# Designing a nanobody against a Streptomyces helix-turn-helix protein

The target is a sigma factor-like helix-turn-helix DNA-binding protein from Streptomyces, possibly one domain of it: MCWRQATPLDAPGENPIGEEDRQLLILLVSGLKDEAIARQLGWSVRTMRRRMSRLLESLGAANRFQAGVIAARSGWL

The starting nanobody, numbered sequentially like the target: QVQLQESGGGLVQPGGSLRLSCAASGSDSSTHNTGWYRQPPGKQREWVATIFSDGSTRYADSVKGRFAISRDNAKNTVYLQMNDLKPEDTAVYYCNAVENREESWGQGTQVTVSS

Structure prediction before any mutation:
């Protein structure tokens, strides 16, 4: 018998995202261009884009607009 | 358009303290993302700290533990408290504010740390 370990996904509405992801969401909904988002976090644009892609994937969001909608509906912002 | 004015720069001895101010005007007052940046002599501008609209903060490793960013919404002003200053903190310090899709920058204030 194979053992499988499933990690529970954090539920929206319990504020399951880390501080860094929350800061990234705040900047995303502000409508800034990528360079400005990266600047506010002290990152390169490449690092910001990589972290943004991870965040969208973790939220199940198809794009940044949907990620903003998910965050607002979940009370994270 | 938000207009920003930095103040509080000056000459200070190593180990000393200064508090910079970034006063905002010219827009509807709301919680902004506000950052501090600095340009050392002969170097590119570098990020120092950000205070986000939710009040959370983020610092460059080189200043963490020595600098503190804060906001007074009643005065529409963001502060950068700089303690235990070192010669490498010498730079022109700029604030910026992000409102909607626009960044606004101040003109800068000189901080010089020297004996």
């Amino acid at each position: 018998m194979c053992w499988r370990q499933a990690t529970p996904l954090d539920a929206p509405g319990e504020n399951p995202i880390g501080e860094e992801d929350r800061q990234l969401l705040i900047l995303l909904v502000s409508g800034l261009k990528d360079e400005a988002i990266a600047r506010q976090l002290g990152w390169s644009v490449r690092t910001m884009r990589r972290r943004m892609s991870r965040l969208l994937e973790s939220l199940g969001a198809a794009n940044r607009f949907q990620a903003g909608v998910i965050a607002a509906r979940s009370g994270w912002l | 358009q938000v207009q920003l004015q930095e103040s509080g720069g000056g000459l200070v001895q190593p180990g000393g303290s200064l508090r910079l101010s970034c006063a905002a005007s010219g827009s509807d007052s709301s919680t902004h993302n506000t950052g501090w940046y600095r340009q050392p002599p002969g170097k590119q501008r570098e990020w120092v700290a950000t205070i986000f609209s939710d009040g959370s903060t983020r610092y460059a490793d080189s200043v963490k533990g020595r600098f503190a960013i804060s906001r007074d919404n009643a005065k529409n002003t963001v502060y950068l408290q700089m303690n235990d200053l070192k010669p490498e903190d010498t730079a022109v310090y700029y604030c910026n504010a992000v409102e909607n899709r626009e960044e606004s920058w101040g003109q800068g204030t000189q901080v010089t740390v020297s004996s």

All structures and binding effects described here are predicted by computation, and none has been measured in the laboratory.

1. The first variant makes T34S and G35E in the binder's CDR1, where Thr34 and Gly35 only graze the target's Gln40. It is predicted to bind far worse. The nanobody docks differently, with Ser34 making no steady contact and Glu35 forming a salt bridge to target Arg51 while lying near the like-charged target Glu20. The original pose may have no room for a charged side chain in place of glycine.

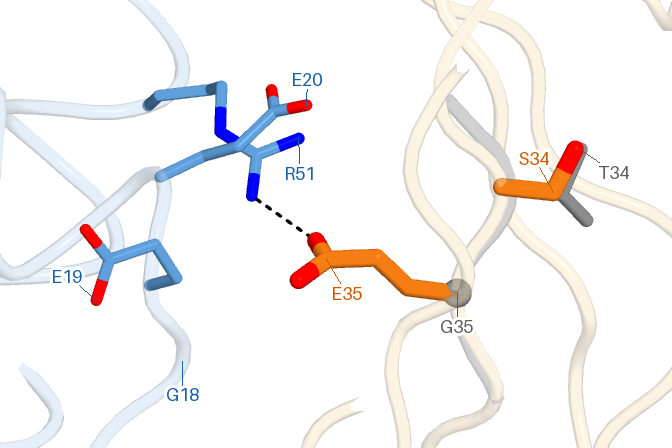
G35E and T34S near target Glu20 and Arg51, with the old binder overlaid on the new pose, old side chains gray, new ones orange and target residues blue. Here and below, any dashes link polar atoms that lie close in one sampled model; the description keeps to bonds found in a majority of the models.

2. D54R reverses a charge in CDR2, where the binder's Asp54 lies against target Arg22 and Ile26 and forms a salt bridge with the arginine. The substitution is expected to hurt badly, and the model finds no reliable docking. A long, positive side chain probably both crowds and repels Arg22.

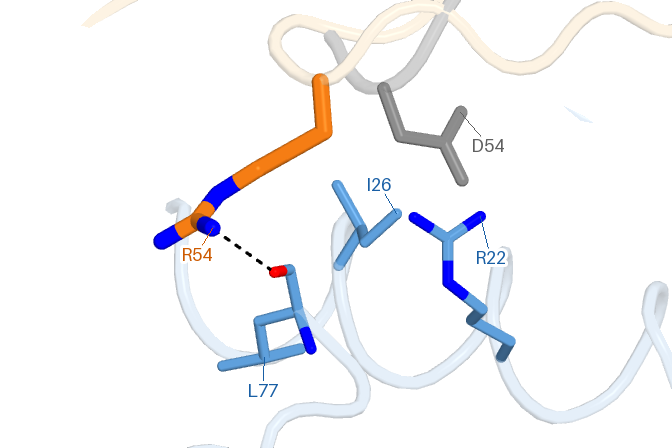
D54R beside target Arg22 and Ile26.

3. F52M and D54E in CDR2 are combined with N96L and V98T in CDR3. Phe52 covers target Gln23, Leu27 and Leu41, and Asp54 pairs with target Arg22. Asn96 hydrogen-bonds to target Gln40, while Val98 touches that glutamine and target Leu32. This variant comes out behind in the prediction. Met52 reaches target Ile26 but loses Leu41, and Glu54 keeps the salt bridge but approaches the negative target Glu19. Leu96, Thr98 and several other binder residues form new hydrogen bonds to Gln40, which apparently do not make up for the altered packing and possible repulsion.

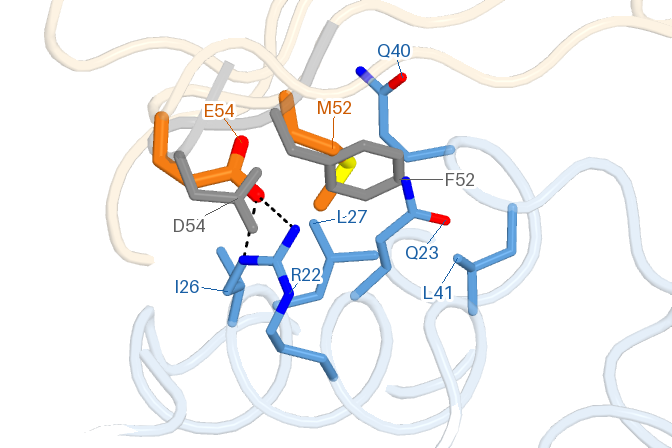
F52M and D54E among target Arg22, Gln23, Ile26, Leu27 and Leu41.

4. F52L and N96I replace the binder's ring over target Leu27 and Leu41 and its Asn96 hydrogen bond to target Gln40. By the model, this nanobody is much less likely to bind, and its position is uncertain. Leucine offers less surface than phenylalanine, and isoleucine's side chain cannot hydrogen-bond, so either could be responsible.

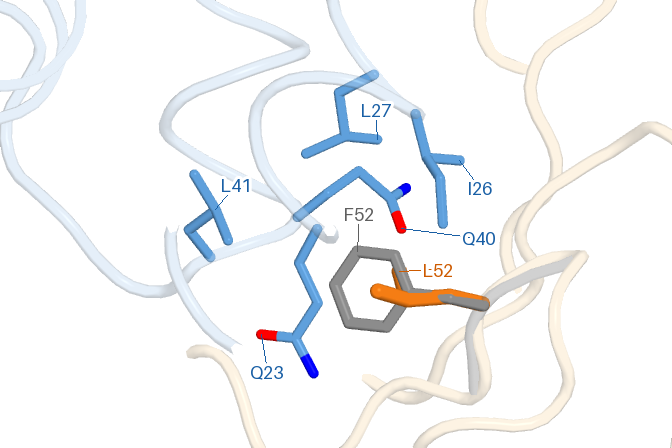
F52L near target Gln23, Leu27 and Leu41, overlaid on the earlier pose.

5. Next come T31I, D54S, V98I and R101Y. The binder's Thr31 has no steady contact, Asp54 pairs with target Arg22, Val98 touches target Leu32 and Gln40, and Arg101 rests on target Gly31. The set is predicted to diminish binding greatly. No dependable complex emerges, so contacts cannot show which substitution does the damage.

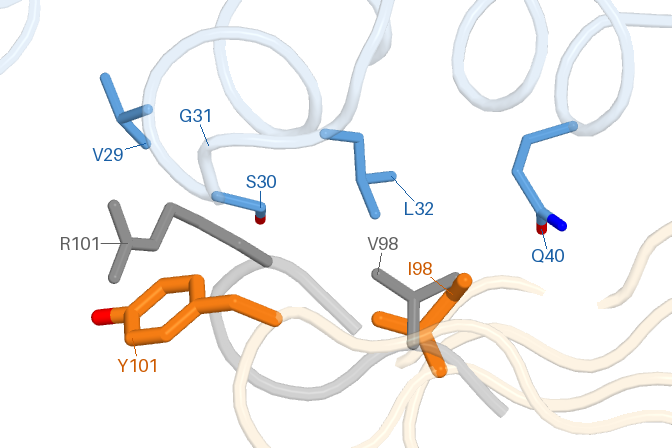
R101Y and V98I around target Ser30, Gly31, Leu32 and Gln40.

6. F52Q, D54Y, T57A and R58L all fall in CDR2. Phe52 covers target Leu27 and Leu41, Asp54 pairs with target Arg22, and Thr57 brushes target Glu19 and Gln23. Arg58 forms a salt bridge with target Glu20, hydrogen-bonds to the backbone of Leu41 and touches target Trp43. The variant falls far behind in the prediction, with no trustworthy pose. Losing a hydrophobic ring and both of the loop's salt bridges plausibly removes too much at once.

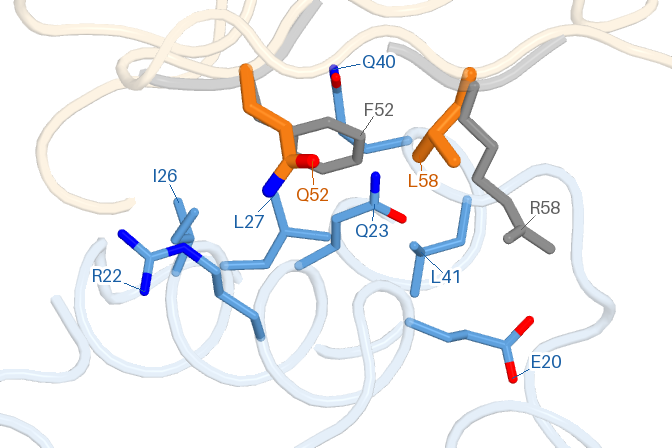
F52Q and R58L near target Glu20, Gln23, Leu27 and Leu41, overlaid on the earlier pose.

7. R58S alone shortens the binder side chain that reaches target Glu20, Leu41 and Trp43. It is predicted to bind much worse, and the model cannot settle on a docking. Serine has neither the charge to pair with Glu20 nor the length to lie along Leu41, which suggests that this position is an anchor.

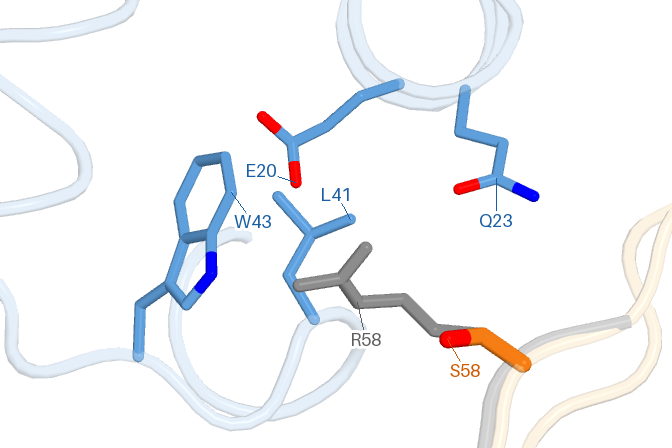
R58S near target Glu20, Leu41 and Trp43, overlaid on the earlier pose.

8. D54Y is now tested by itself, replacing the binder aspartate that contacts target Arg22 and Ile26. It is expected to hurt considerably. Tyr54 keeps only the Ile26 contact. The binder's Ser56 and Arg58 gain hydrogen bonds to target Glu19 and Gln23, respectively, but its Asn33 loses target Leu27 and its Phe52 loses target Leu41. The bulky ring seems to shift the loop and loosen the neighboring packing.

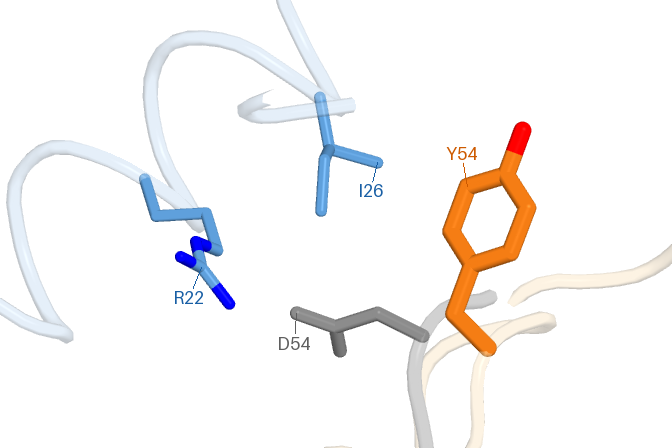
D54Y beside target Arg22 and Ile26.

9. This variant carries F52G, D54N, R58H and V98T. The original residues contact, in order, the target's Leu27 and Leu41, its Arg22, its Glu20, and its Leu32 and Gln40. The model rates binding as far less likely and gives no clear pose. Glycine removes the ring entirely, and histidine is shorter than arginine and mostly uncharged. Both are plausible causes, though neither is isolated.

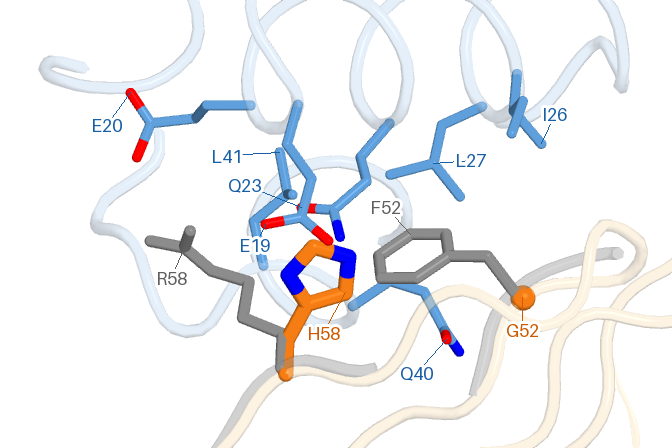
R58H and F52G near target Glu20, Gln23, Leu27 and Leu41, overlaid on the earlier pose.

10. V98I adds one methyl group to the CDR3 valine that touches target Leu32 and Gln40. It is predicted to boost binding, and the variant replaces the starting nanobody as the best design so far. Ile98 contacts target Ser30 and Leu32, while the binder's Asn33 loses its contact with target Leu27. A slightly larger aliphatic side chain probably fits this target loop more snugly. The result also suggests that V98I was not the main problem in variant 5.

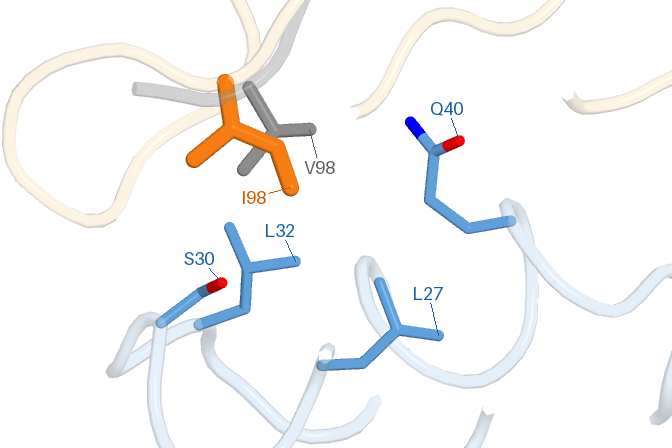
V98I among target Leu27, Ser30, Leu32 and Gln40.

11. F52L and E103F are added to the Ile98 design. Here Phe52 touches target Gln23, Ile26, Leu27 and Leu41, while Glu103 in CDR3 rests on target Ala36, pairs with target Arg39 and hydrogen-bonds to target Gln40. The pair is expected to hurt severely, leaving the docking unresolved. Phenylalanine cannot replace the salt bridge, but F52L, shared with variant 4, is also a suspect.

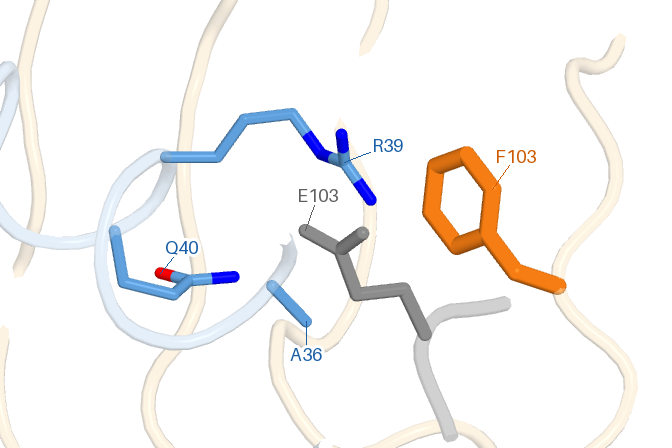
E103F near target Ala36, Arg39 and Gln40, overlaid on the earlier pose.

12. D54S and N96G trim two binder side chains, the one paired with target Arg22 and the one hydrogen-bonded to target Gln40. Predicted binding is much worse, with no convincing pose. Serine may be too short to reach target Ile26, while glycine gives up a side-chain hydrogen bond and may make CDR3 more flexible.

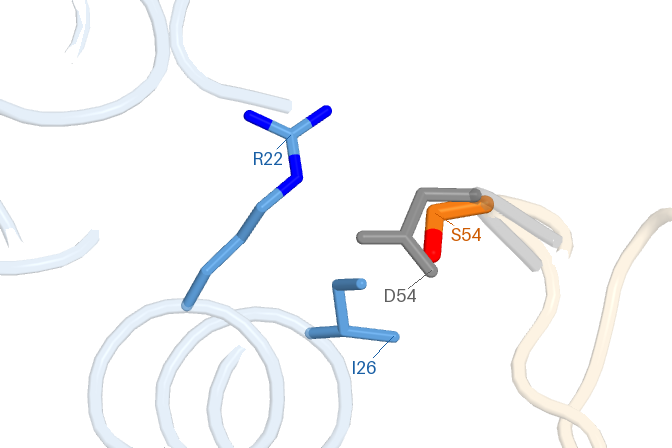
D54S near target Arg22 and Ile26, overlaid on the earlier pose.

13. D54N and R58K alter both charged contacts of CDR2. Asp54 touches target Arg22 and Ile26, and Arg58 pairs with target Glu20 while touching target Gln23, Leu41 and Trp43. The variant comes out ahead in the prediction and becomes the best design so far. Asn54 keeps only Ile26, so the Arg22 salt bridge is dispensable here. Lys58 retains the Glu20 salt bridge and the hydrogen bond to the Leu41 backbone, and the backbone of the binder's Thr57 now bonds to Gln23. Keeping the size at 54 and the charge at 58 may let the loop settle better, though neither substitution can be credited alone.

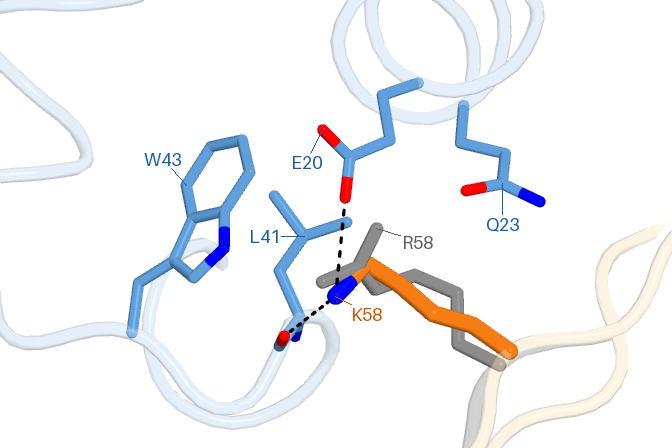
R58K among target Glu20, Gln23, Leu41 and Trp43.

14. T57R, K58Y, R101Q and E103D span CDR2 and CDR3. Thr57 bonds through its backbone to target Gln23, Lys58 pairs with target Glu20, Arg101 rests on target Gly31, and Glu103 pairs with target Arg39. Together they are predicted to diminish binding sharply, and the model cannot place the nanobody reliably. Losing the positive charge at 58 is a likely contributor, as in variant 7, and the shorter Asp103 may struggle to reach Arg39.

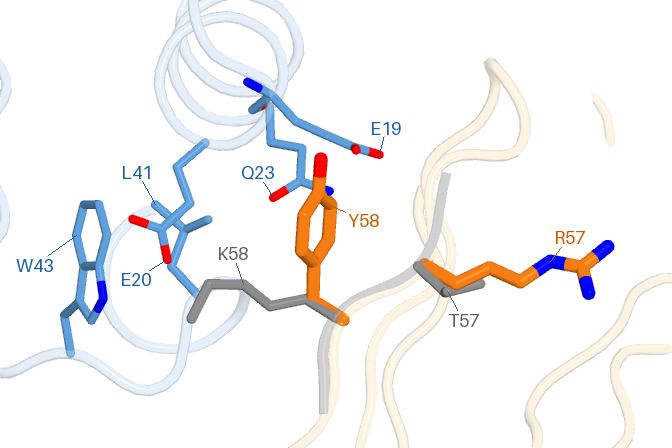
K58Y and T57R near target Glu19, Glu20, Gln23 and Leu41, overlaid on the earlier pose.

15. H32N, T34S, T50S and R101G put smaller residues into all three CDRs. His32 has no steady contact, Thr34 grazes target Gln40, Thr50 hydrogen-bonds to that glutamine's backbone, and Arg101 rests on target Gly31. The combination is expected to help, and all four are carried forward in the best design so far. Asn32 still makes no steady contact, and Ser50 keeps its bond. The Ser34 backbone and the binder's framework Tyr37 now bond to Gln40, and Gly101 forms a backbone-to-backbone hydrogen bond with target Ser30. Less bulk may let the two chains approach more closely, but the gain belongs to the group.

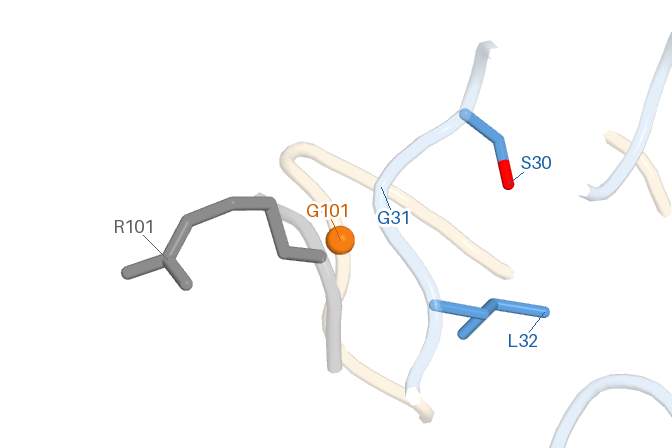
R101G beside target Ser30, Gly31 and Leu32.

16. F52Y and N54S change the binder ring that covers target Gln23, Leu27 and Leu41 and the asparagine that touches target Ile26. This variant is far less likely to bind, by the model, and has no well-defined pose. Tyrosine's hydroxyl may sit poorly against the leucines, but serine at 54 also appears in variants 5 and 12, so the cause is ambiguous.

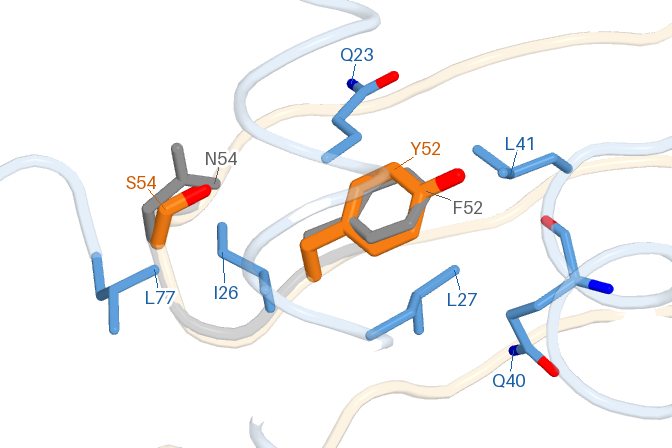
F52Y and N54S near target Gln23, Ile26, Leu27 and Leu41, overlaid on the earlier pose.

17. S34V and G101E are combined with two reversions, S50T and N54D. The binder's Ser34 and Ser50 hydrogen-bond to target Gln40, Asn54 touches target Ile26, and Gly101 bonds to the backbone of target Ser30. The prediction puts this variant far behind. Thr50 keeps its bond and Asp54 regains the salt bridge with target Arg22, but Val34 and the binder's Tyr37 no longer bond to Gln40, and Glu101 merely rests on target Gly31. The added bulk probably undoes the close fit, and the restored salt bridge does not compensate.

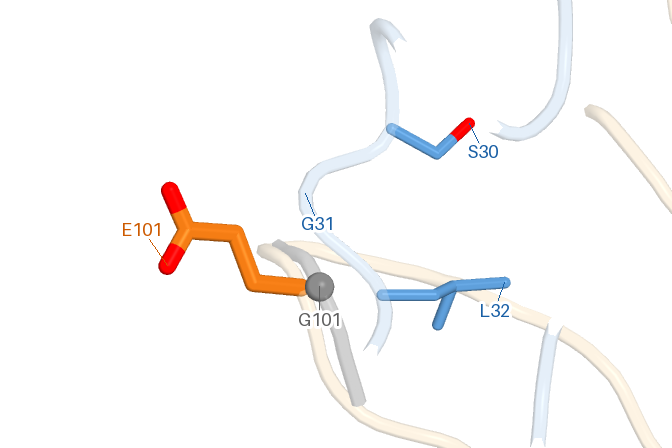
G101E beside target Ser30, Gly31 and Leu32.

18. S56K and I98Y enlarge two binder residues. Ser56 in CDR2 touches target Glu19 and hydrogen-bonds to target Gln23, while Ile98 lies against target Leu32 and Gln40. The variant is predicted to bind far worse, with no credible docking. Although lysine could in principle pair with Glu19, it may forfeit the Gln23 bond, and tyrosine may be too large for the space isoleucine fills.

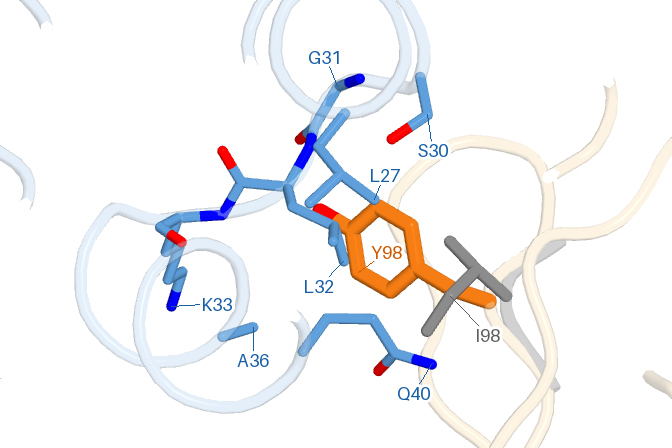
I98Y near target Ser30, Leu32 and Gln40, overlaid on the earlier pose.

19. S34N, S50Q, S56T and N96T each exchange one polar residue for another. The binder's Ser34, Ser50 and Asn96 all hydrogen-bond to target Gln40, and Ser56 bonds to target Gln23. The substitutions are expected to hurt greatly, and the pose becomes uncertain. Hydrogen bonds depend on distance and angle, so longer or branched replacements may disrupt the network even though they remain polar.

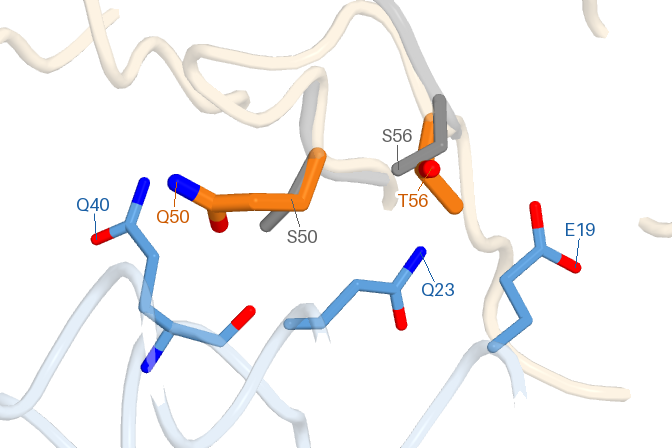
S56T and S50Q near target Glu19, Gln23 and Gln40, overlaid on the earlier pose.

The best design overall is variant 15, which carries H32N, T34S, T50S, D54N, R58K, V98I and R101G. It is predicted to bind far better than the starting nanobody, and its interface is modelled with confidence.

Its sequence is: QVQLQESGGGLVQPGGSLRLSCAASGSDSSTNNSGWYRQPPGKQREWVASIFSNGSTKYADSVKGRFAISRDNAKNTVYLQMNDLKPEDTAVYYCNAIENGEESWGQGTQVTVSS

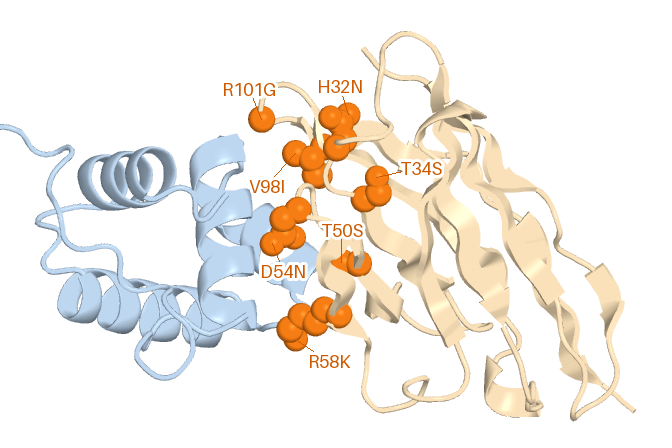
The whole final complex, with the target pale blue, the binder pale orange and side chains that differ from the start as orange spheres.

The predictions favor a binder that surrounds the target's Gln40 with well-placed hydrogen bonds, here from Ser34, Ser50, Asn96 and the framework residues Tyr37 and Trp47. They also favor hydrophobic cover from Phe52 over target Leu27 and Leu41, and from Ile98 against target Leu32. Every variant that replaces Phe52 is predicted to bind worse, although none changes it alone.

On the target's charged surface, the model prefers a long, positive side chain at binder position 58 to meet Glu20. The best design also keeps Glu103 opposite target Arg39, which Tyr37 and Trp105 pack against. Target Arg22 needs no salt bridge, and a compact asparagine at 54 serves beside target Ile26. Small residues appear to suit positions 56 and 101, where serine bonds to target Gln23 and glycine to the backbone of target Ser30.

The clearest things to avoid, each tested alone, are arginine or tyrosine at 54 and serine at 58. Combined substitutions also argue, less firmly, against a charge at 35, an aromatic ring at 98 and extra bulk around the target's Gln40.